Sixteen Designs of a Nanobody against the Acetylase RimI

The target is the ribosomal protein S18 acetylase RimI from Saccharopolyspora, an enzyme that acetylates the N-terminus of a ribosomal protein. The binder is a nanobody. Both are numbered sequentially along the chains shown, not by an antibody scheme.

Target sequence: MSGRVERLTVADAGEVLTLQRAAYVTEAQAHDDVRLPPLLQTLDDVRADLARPSCLAWGCREAGRLVASVRVELHGATAELGRLMVAPDRQGHGLGTGMLLHAERNLPAQVEAIELFTGEHSTANLRLYRSMGYVETHRSPAGHYELIHFRKGLR

Starting binder sequence: EVQLVESGGGLVQPGGSLRLSCAASGVIDNIKLMGWFRQAPGKGREFVATHYAKGFGGRTNYADSVKGRFTISRDNAGNSVYLQMNSLRAEDTAVYYCLFTTRSYYSESDPYNYWGQGTQVTVSS

Predicted starting complex, target first:
């Protein structure tokens, strides 16, 4: 799995946007919310994300197609993990777990913890994070539903 | 030292309107989220509205108690955030605080939060 995972750059932004738009439909349906930030970003917005030195992005390709990705934004000793994405036709095959593990193992040495959040109705993501040792820290409002926030210490 | 400065608070009658403004005194790199919170006497700080920066989708969120009455907006440069408050009610009386953060979410104690000093809104007949 790790042999197929590669670091993504600005050159990958088009495929990242395409994957982002496709993968977040599941979240939009689960929350009855089509205005999730990942669905509202433009190509230029994704380019800006991938160009930031504090942003680390990885992806997995199958037959040349980007089928999974994860993104991390560095804030000192804490990494904010997000955009954990799997193409709809490739979901349910462990790619999300593989991307999360890859990110955890490839953070800069100064990073001591990972923080992330997901919607309260994202049952698969909630199960994944809890099974991987992430602990709920708080909730925040997102309109008619809540975001559930998690933290995992790495050291 | 960058500071957030709120303005536009005051005394208003029920049913009236106010527009709050919040501006950063300098540049804060990579602001992802802006918002308004309020605190009534003897209560904790309460979410009112948030606005993601343009580069992060520009999504807005509102507390149920203010939906349809309040509108959050921002300038194109991302240095200012506004709260248009219409159809004000007595329960809207509070100190209103603006928030800027480089995080994708709000957390009360986060060291990447920039808070204003607050502006008083009083709705009274």
């Amino acid at each position: 799995m790790s042999g197929r995972v590669e670091r993504l750059t600005v050159a990958d932004a088009g495929e990242v946007l395409t994957l982002q738009r496709a993968a977040y439909v599941t979240e939009a349906q689960a929350h009855d919310d089509v205005r999730l930030p990942p669905l509202l970003q433009t190509l230029d917005d994704v380019r800006a994300d991938l160009a930031r030195p504090s942003c680390l992005a990885w992806g997995c390709r199958e037959a040349g197609r980007l089928v999974a990705s994860v993104r991390v934004e560095l804030h000192g000793a804490t990494a904010e993990l997000g955009r954990l994405m799997v193409a709809p036709d490739r979901q349910g095959h462990g790619l999300g777990t593989g991307m999360l593990l890859h990110a955890e193992r490839n953070l800069p040495a100064q990073v001591e913890a990972i923080e992330l959040f997901t919607g309260e109705h994202s049952t698969a993501n909630l199960r994944l994070y809890r099974s991987m040792g992430y602990v709920e820290t708080h909730r925040s409002p997102a309109g008619h539903y809540e975001l559930i926030h998690f933290r995992k210490g790495l050291r | 030292e960058v500071q957030l400065v709120e303005s536009g608070g005051g005394l208003v009658q029920p049913g009236g309107s106010l527009r709050l403004s919040c501006a950063a005194s300098g540049v804060i790199d990579n602001i992802k989220l802006m918002g308004w919170f309020r605190q009534a006497p003897g209560k904790g700080r309460e979410f009112v509205a948030t606005h993601y920066a343009k580069g992060f989708g520009g999504r807005t969120n509102y507390a149920d108690s203010v939906k349809g009455r309040f509108t959050i907006s921002r300038d194109n440069a991302g240095n200012s955030v506004y709260l248009q408050m219409n159809s004000l009610r007595a329960e809207d009386t509070a100190v209103y605080y603006c928030l800027f953060t480089t995080r994708s979410y709000y957390s009360e104690s986060d060291p990447y939060n920039y808070w204003g000093q607050g502006t008083q809104v009083t709705v009274s007949s």

No laboratory measurement was made: the structures were computed, and each effect was called from a structure prediction model's own rating of the interface.

The site on the target combined a loop and helix (D33, R35, P37, L40, Q41) with neighboring strands (H75, E80, E115, F117, H138, H149). In the starting model, the binder's CDR2 covered the first region. Its R59 formed a salt bridge with target D33 and side-chain hydrogen bonds to the backbone of R35 and A142, while Y52 packed on P37. CDR3 covered the strands: R103 paired with the acidic residues E80 and E115, S104 hydrogen-bonded to E80, and Y105 lay among F117, H138 and H149. This binder was the first parent.

The first design carried three CDR3 replacements, R103→K, S104→D and Y106→I, and was predicted to be strongly destabilizing for binding. The parent stayed. R103 had packed on H75 and paired with E80 and E115, S104 had bonded to E80, and Y106 had only grazed H138 and S140. The model found no dependable placement for the new side chains. A likely problem was D104, which would bring negative charge toward E80, though the three changes cannot be separated.

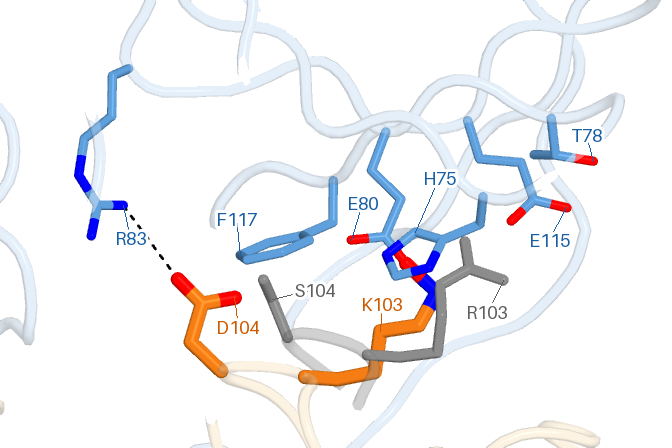
Binder replacements R103→K and S104→D near target residues H75, E80, E115 and F117, with the old side chains in gray, the new in orange and the target's in blue. Only one of the repeated predictions is pictured each time, with dashes for its possible hydrogen bonds; only those that persist from model to model count as bonds in the text.

With R103→S and S104→A, the next binder may well, by prediction, bind the target less avidly, and the parent was kept. S103 made a hydrogen bond to E80 but had no charge to pair with E80 and E115, a probable cause of the loss. A104 kept the backbone hydrogen bond to E80 but lost the side-chain one and the packing on F117. Elsewhere, F56 no longer packed on R52.

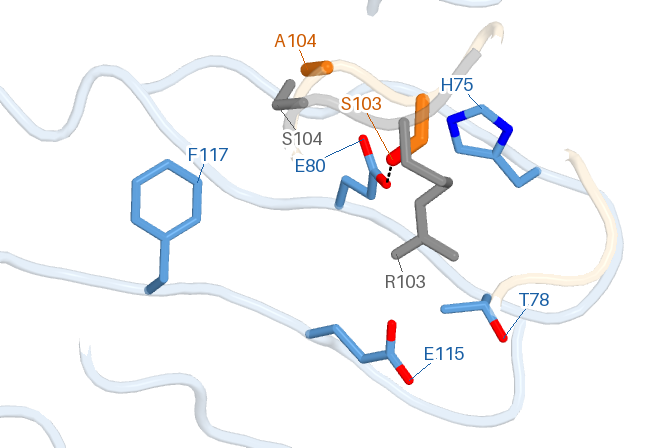
Binder replacements R103→S and S104→A near target residues H75, E80, E115 and F117.

Applied to the parent, R59→L in CDR2 with S104→N in CDR3 was predicted to disfavor binding strongly, so neither was carried forward. R59 had held D33 by a salt bridge and the backbone of R35 and A142 by hydrogen bonds. The new pose was too uncertain to read, but leucine, being uncharged and nonpolar, could replace none of those polar contacts. S104→N may have contributed.

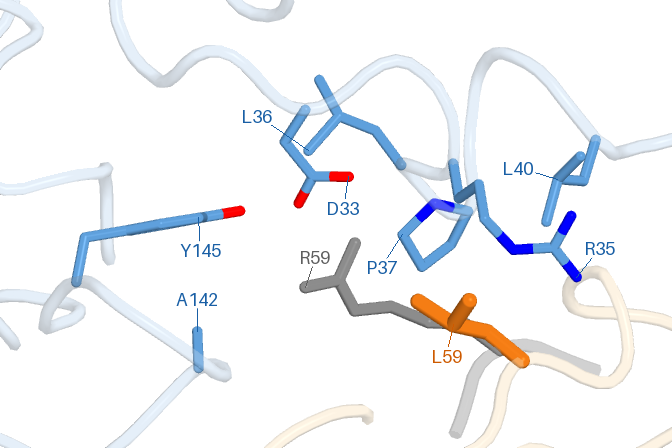
Binder replacement R59→L near target residues D33, R35, P37 and A142.

Two CDR2 replacements, Y52→P and G57→W, modified the next binder, and its predicted affinity for the target fell sharply. The parent remained. Y52 had packed its ring on P37, and G57 had lain lightly against P37, L40 and Q41. No reliable new contacts emerged. Tryptophan's bulk may not have fitted where glycine had sat, but proline's loss of the aromatic ring could matter equally.

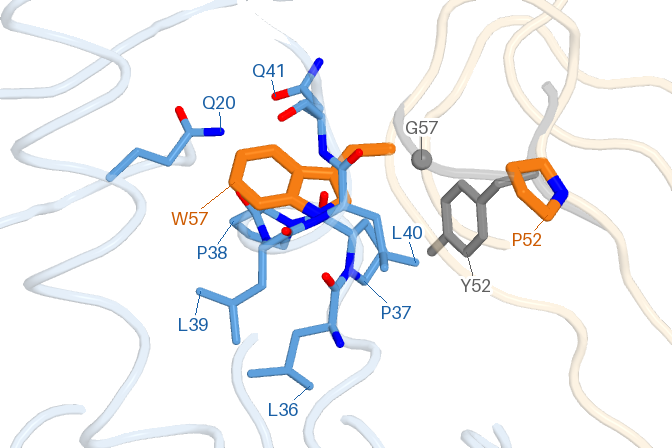
Binder replacements Y52→P and G57→W, laid onto the parent's pose, near target residues P37, L40 and Q41.

The design with Y105→S and S107→N, both in CDR3, was predicted to be stabilizing for binding and became the new parent. Y105 had packed on E80, F117, H138 and H149 and hydrogen-bonded to E115; the smaller S105 kept only the packing on F117 and gained a hydrogen bond to S140. N107 packed on H138, as S107 had. K32 in CDR1 gained a salt bridge with E80, while T102 lost its backbone hydrogen bond to H75. The new charge pair may have helped, but the contacts do not settle the matter.

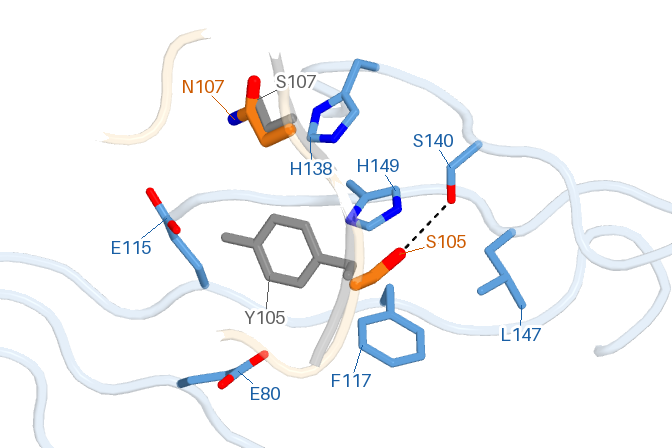
Binder replacements Y105→S and S107→N near target residues E115, F117, H138 and S140.

With F56→L, S105→E and Y106→F, the binder may well, by prediction, bind the target more avidly, and all three were carried into the new parent. L56 gave up the packing on R52 and lay loosely near P37, L40, Q41 and R83. E105 packed on F117, L147 and H149, and F106 made a backbone hydrogen bond to H138. The K32 salt bridge with E80 disappeared. Glutamate's longer side chain, reaching more of the surface than serine, is a plausible source of the gain, though no single replacement was isolated.

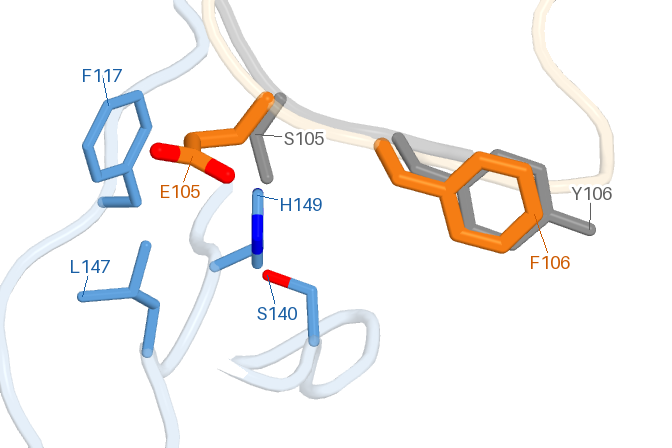
Binder replacements S105→E and Y106→F near target residues F117, S140, L147 and H149.

Applied to this parent, N30→Y in CDR1 with E105→Y and Y112→S in CDR3 was predicted to disfavor binding, and the parent stood. Y30 still packed on R52, as N30 had. Y105 packed on F117, H138 and H149 and hydrogen-bonded to E115, whereas S112 lost the tyrosine's packing on H75 and its hydrogen bond to that residue's backbone. Losing the negative charge at 105 may have counted, but the contacts alone do not identify the cause.

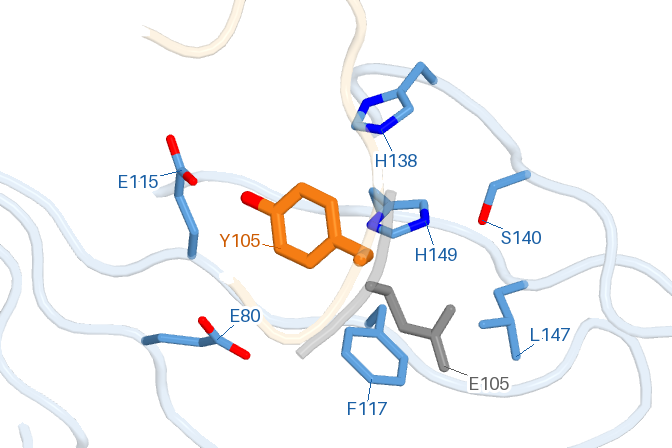
Binder replacement E105→Y near target residues E115, F117, H138 and H149.

The next binder was modified through L56→F, N107→S and E108→D, and its predicted affinity for the target fell. None was kept. F56 packed on R52 again, and Y112 gained a hydrogen bond to the backbone of G76. S107, however, only brushed H138, where N107 had packed; the shorter side chain may explain part of the loss. Position 108 had no steady target contact with either acid.

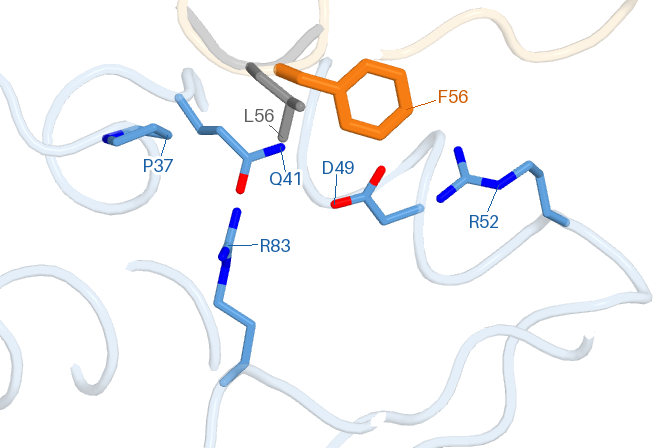
Binder replacement L56→F near target residues P37, Q41, R52 and R83.

The design with L56→I in CDR2 and T102→K in CDR3 was predicted to be strongly destabilizing for binding, leaving the parent in place. L56 had sat loosely near P37, L40, Q41 and R83, and T102 had lightly touched H75. The model gave no trustworthy new contacts. Since isoleucine resembles leucine in size and polarity, the long, charged lysine is the more suspect change, but this was not tested alone.

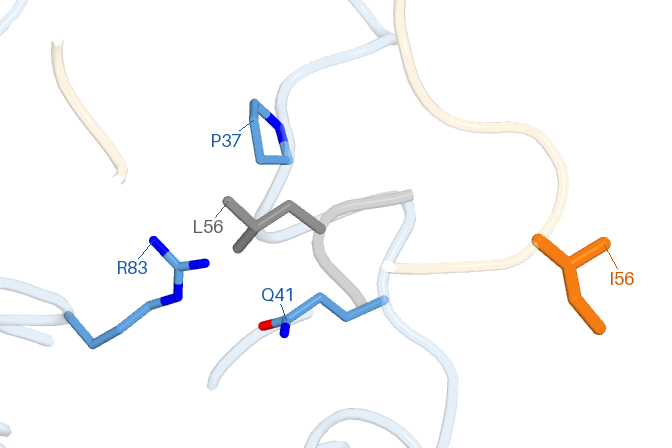
Binder replacement L56→I, laid onto the parent's pose, near target residues P37, Q41 and R83.

With K54→P in CDR2 and E105→F in CDR3, the binder may well, by prediction, bind the target less avidly, so the parent was retained. P54 lay lightly near D45, as K54 had. F105 packed on E80, F117 and H149 but lost L147, and S104 no longer packed on F117. Placing an uncharged ring beside the acidic E80 may have been a poor exchange for glutamate, although K54→P could also have contributed.

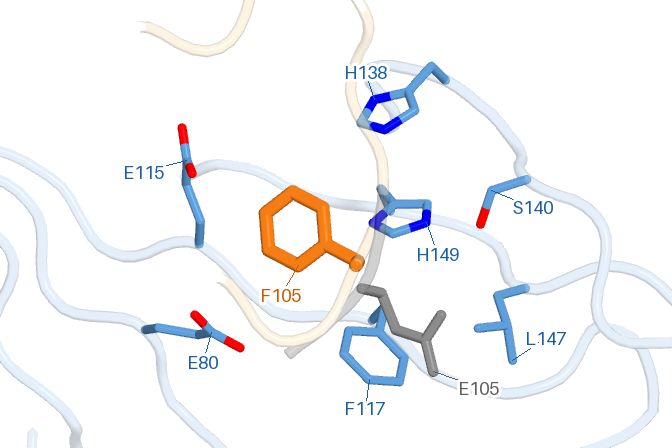
Binder replacement E105→F near target residues E80, F117, L147 and H149.

Applied to the parent, R103→N with S104→A was predicted to disfavor binding strongly, and both were dropped. R103 had packed on H75 and formed a salt bridge with E115, while S104 had bonded to E80 and packed on F117. The modelled pose was not firm enough to show what replaced these contacts. Neutral asparagine cannot form the salt bridge, a likely part of the loss.

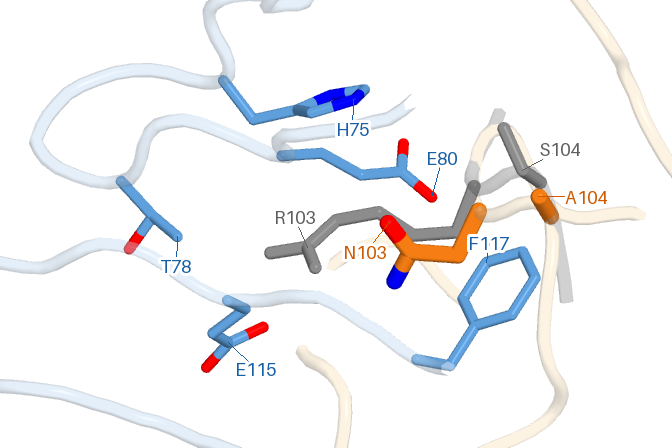
Binder replacements R103→N and S104→A, laid onto the parent's pose, near target residues H75, E80, E115 and F117.

The following binder was modified through N30→E in CDR1 and R59→N in CDR2, and its predicted affinity for the target fell sharply. The parent was unchanged. N30 had packed on R52, and R59 had joined D33, R35 and A142. No settled pose was available for comparison. Asparagine has no positive charge to pair with D33, which probably hurt, but the effect of E30 remains unknown.

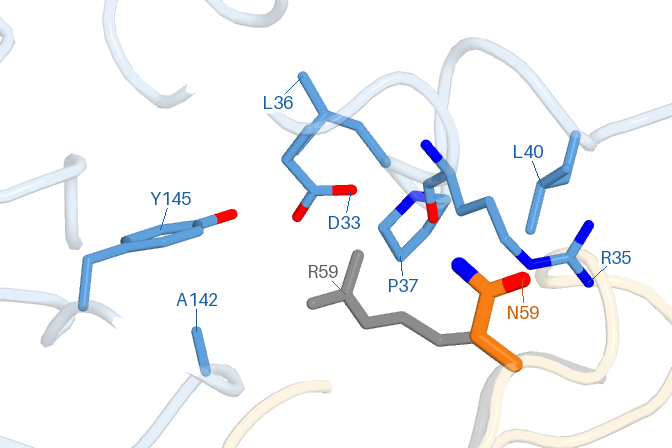
Binder replacement R59→N, laid onto the parent's pose, near target residues D33, R35, P37 and A142.

The design with E108→P and Y112→G, both in CDR3, was predicted to be stabilizing for binding and became the new parent. P108 packed on H138, where E108 had made no steady contact. G112 lost the tyrosine's packing on H75 and hydrogen bond to its backbone. D110 also no longer lay close to the like-charged E115, and relief of that repulsion may have helped. The two replacements were not separated.

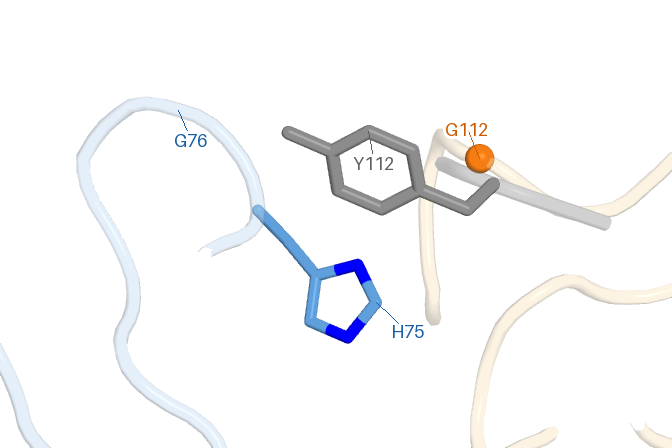
Binder replacement Y112→G near target residues H75 and G76.

With Y52→W and R59→H, both in CDR2, the binder may well, by prediction, bind the target much less avidly, and the parent was kept. Y52 had packed on P37, and R59 had held D33 and the backbone of R35 and A142. The new arrangement could not be read with confidence. Histidine is shorter than arginine and less reliably charged, so it probably served D33 poorly; the larger ring at 52 may also have mattered.

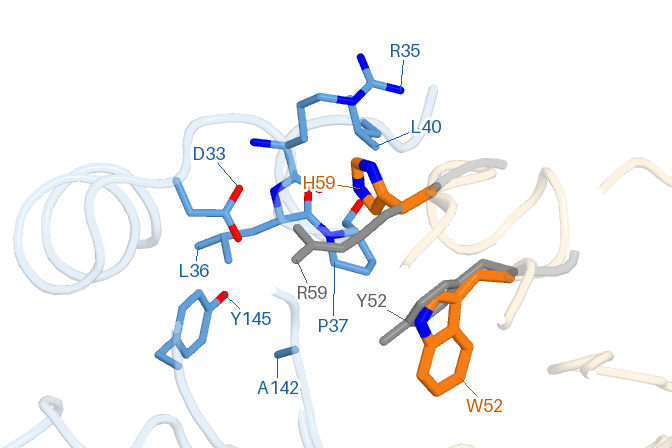
Binder replacements Y52→W and R59→H, laid onto the parent's pose, near target residues D33, R35, P37 and A142.

Applied to the parent, G57→D in CDR2 with R103→N in CDR3 was predicted to disfavor binding strongly, and neither was adopted. G57 had lightly touched L40, and R103 had packed on H75 and paired with E115. Replacement contacts could not be assigned. Loss of arginine's charge beside E115 is again a reasonable explanation, with any share due to D57 unresolved.

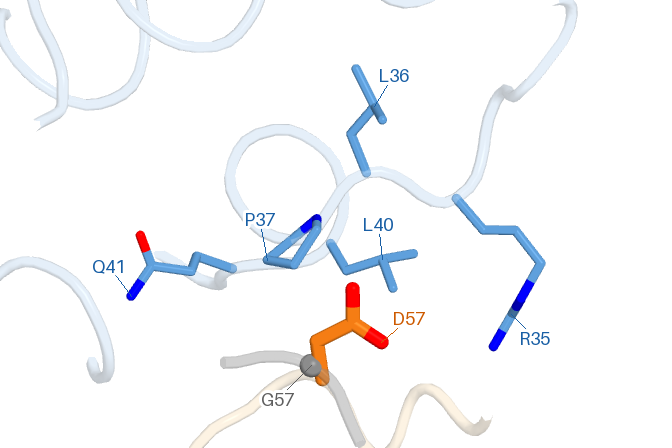
Binder replacement G57→D, laid onto the parent's pose, near target residues R35, P37, L40 and Q41.

Another binder was modified through Y52→E and L56→T, both in CDR2, and its predicted affinity for the target fell sharply. The parent stood. Y52 had packed on P37, and L56 had lain loosely near P37, L40, Q41 and R83. The model offered no secure view of the new side chains. A charged glutamate is a poor substitute for an aromatic ring against proline, though L56→T may have added to the loss.

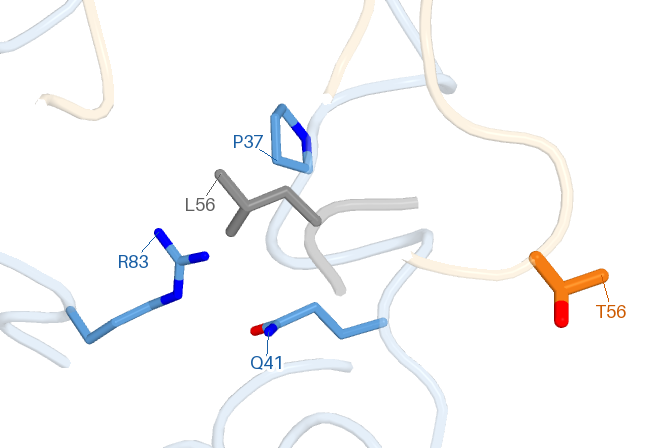
Binder replacement L56→T, laid onto the parent's pose, near target residues P37, Q41 and R83.

The best design overall was therefore the one that introduced E108→P and Y112→G. Relative to the starting binder it also carried F56→L, Y105→E, Y106→F and S107→N, and it was predicted to be far better than that start.

Final binder sequence: EVQLVESGGGLVQPGGSLRLSCAASGVIDNIKLMGWFRQAPGKGREFVATHYAKGLGGRTNYADSVKGRFTISRDNAGNSVYLQMNSLRAEDTAVYYCLFTTRSEFNPSDPGNYWGQGTQVTVSS

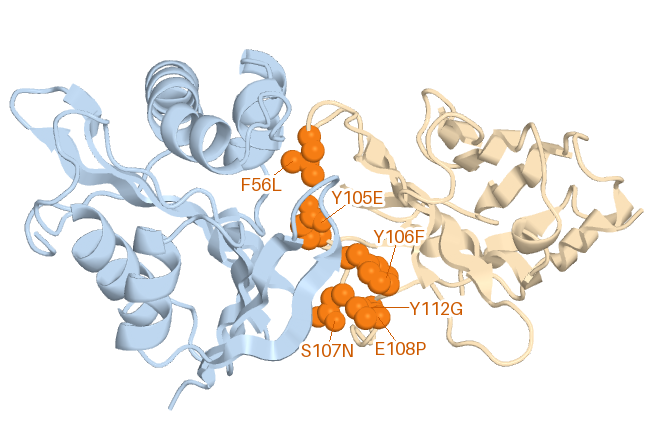
The whole final complex, with the target in pale blue, the binder in pale orange and the side chains that differ from the start as orange spheres.

The predictions favored a binder that met this target with two anchored loops. In CDR2, position 59 appeared to need arginine's charge and hydrogen bonding for D33, R35 and A142; leucine, asparagine and histidine all accompanied large losses. Position 52 favored tyrosine against P37 over proline, tryptophan or glutamate, and position 57 favored glycine over tryptophan or aspartate. Leucine at 56 appeared in the best design, but its own effect was never isolated.

In CDR3, position 103 favored arginine, facing H75 and E115, and position 104 favored serine, bonded to E80 and packed on F117. Every design that changed either was predicted to be worse, though always with another replacement present. Glutamate at 105 fared better than serine, tyrosine or phenylalanine in the combinations tried, and asparagine at 107 and proline at 108 both packed on H138. Position 112 did not clearly need a contact: serine accompanied a loss and glycine a gain. The predictions thus advise keeping R59, R103, S104 and Y52, avoiding added negative charge near E80 and E115 unless it has a clear place, and avoiding bulk or charge at G57.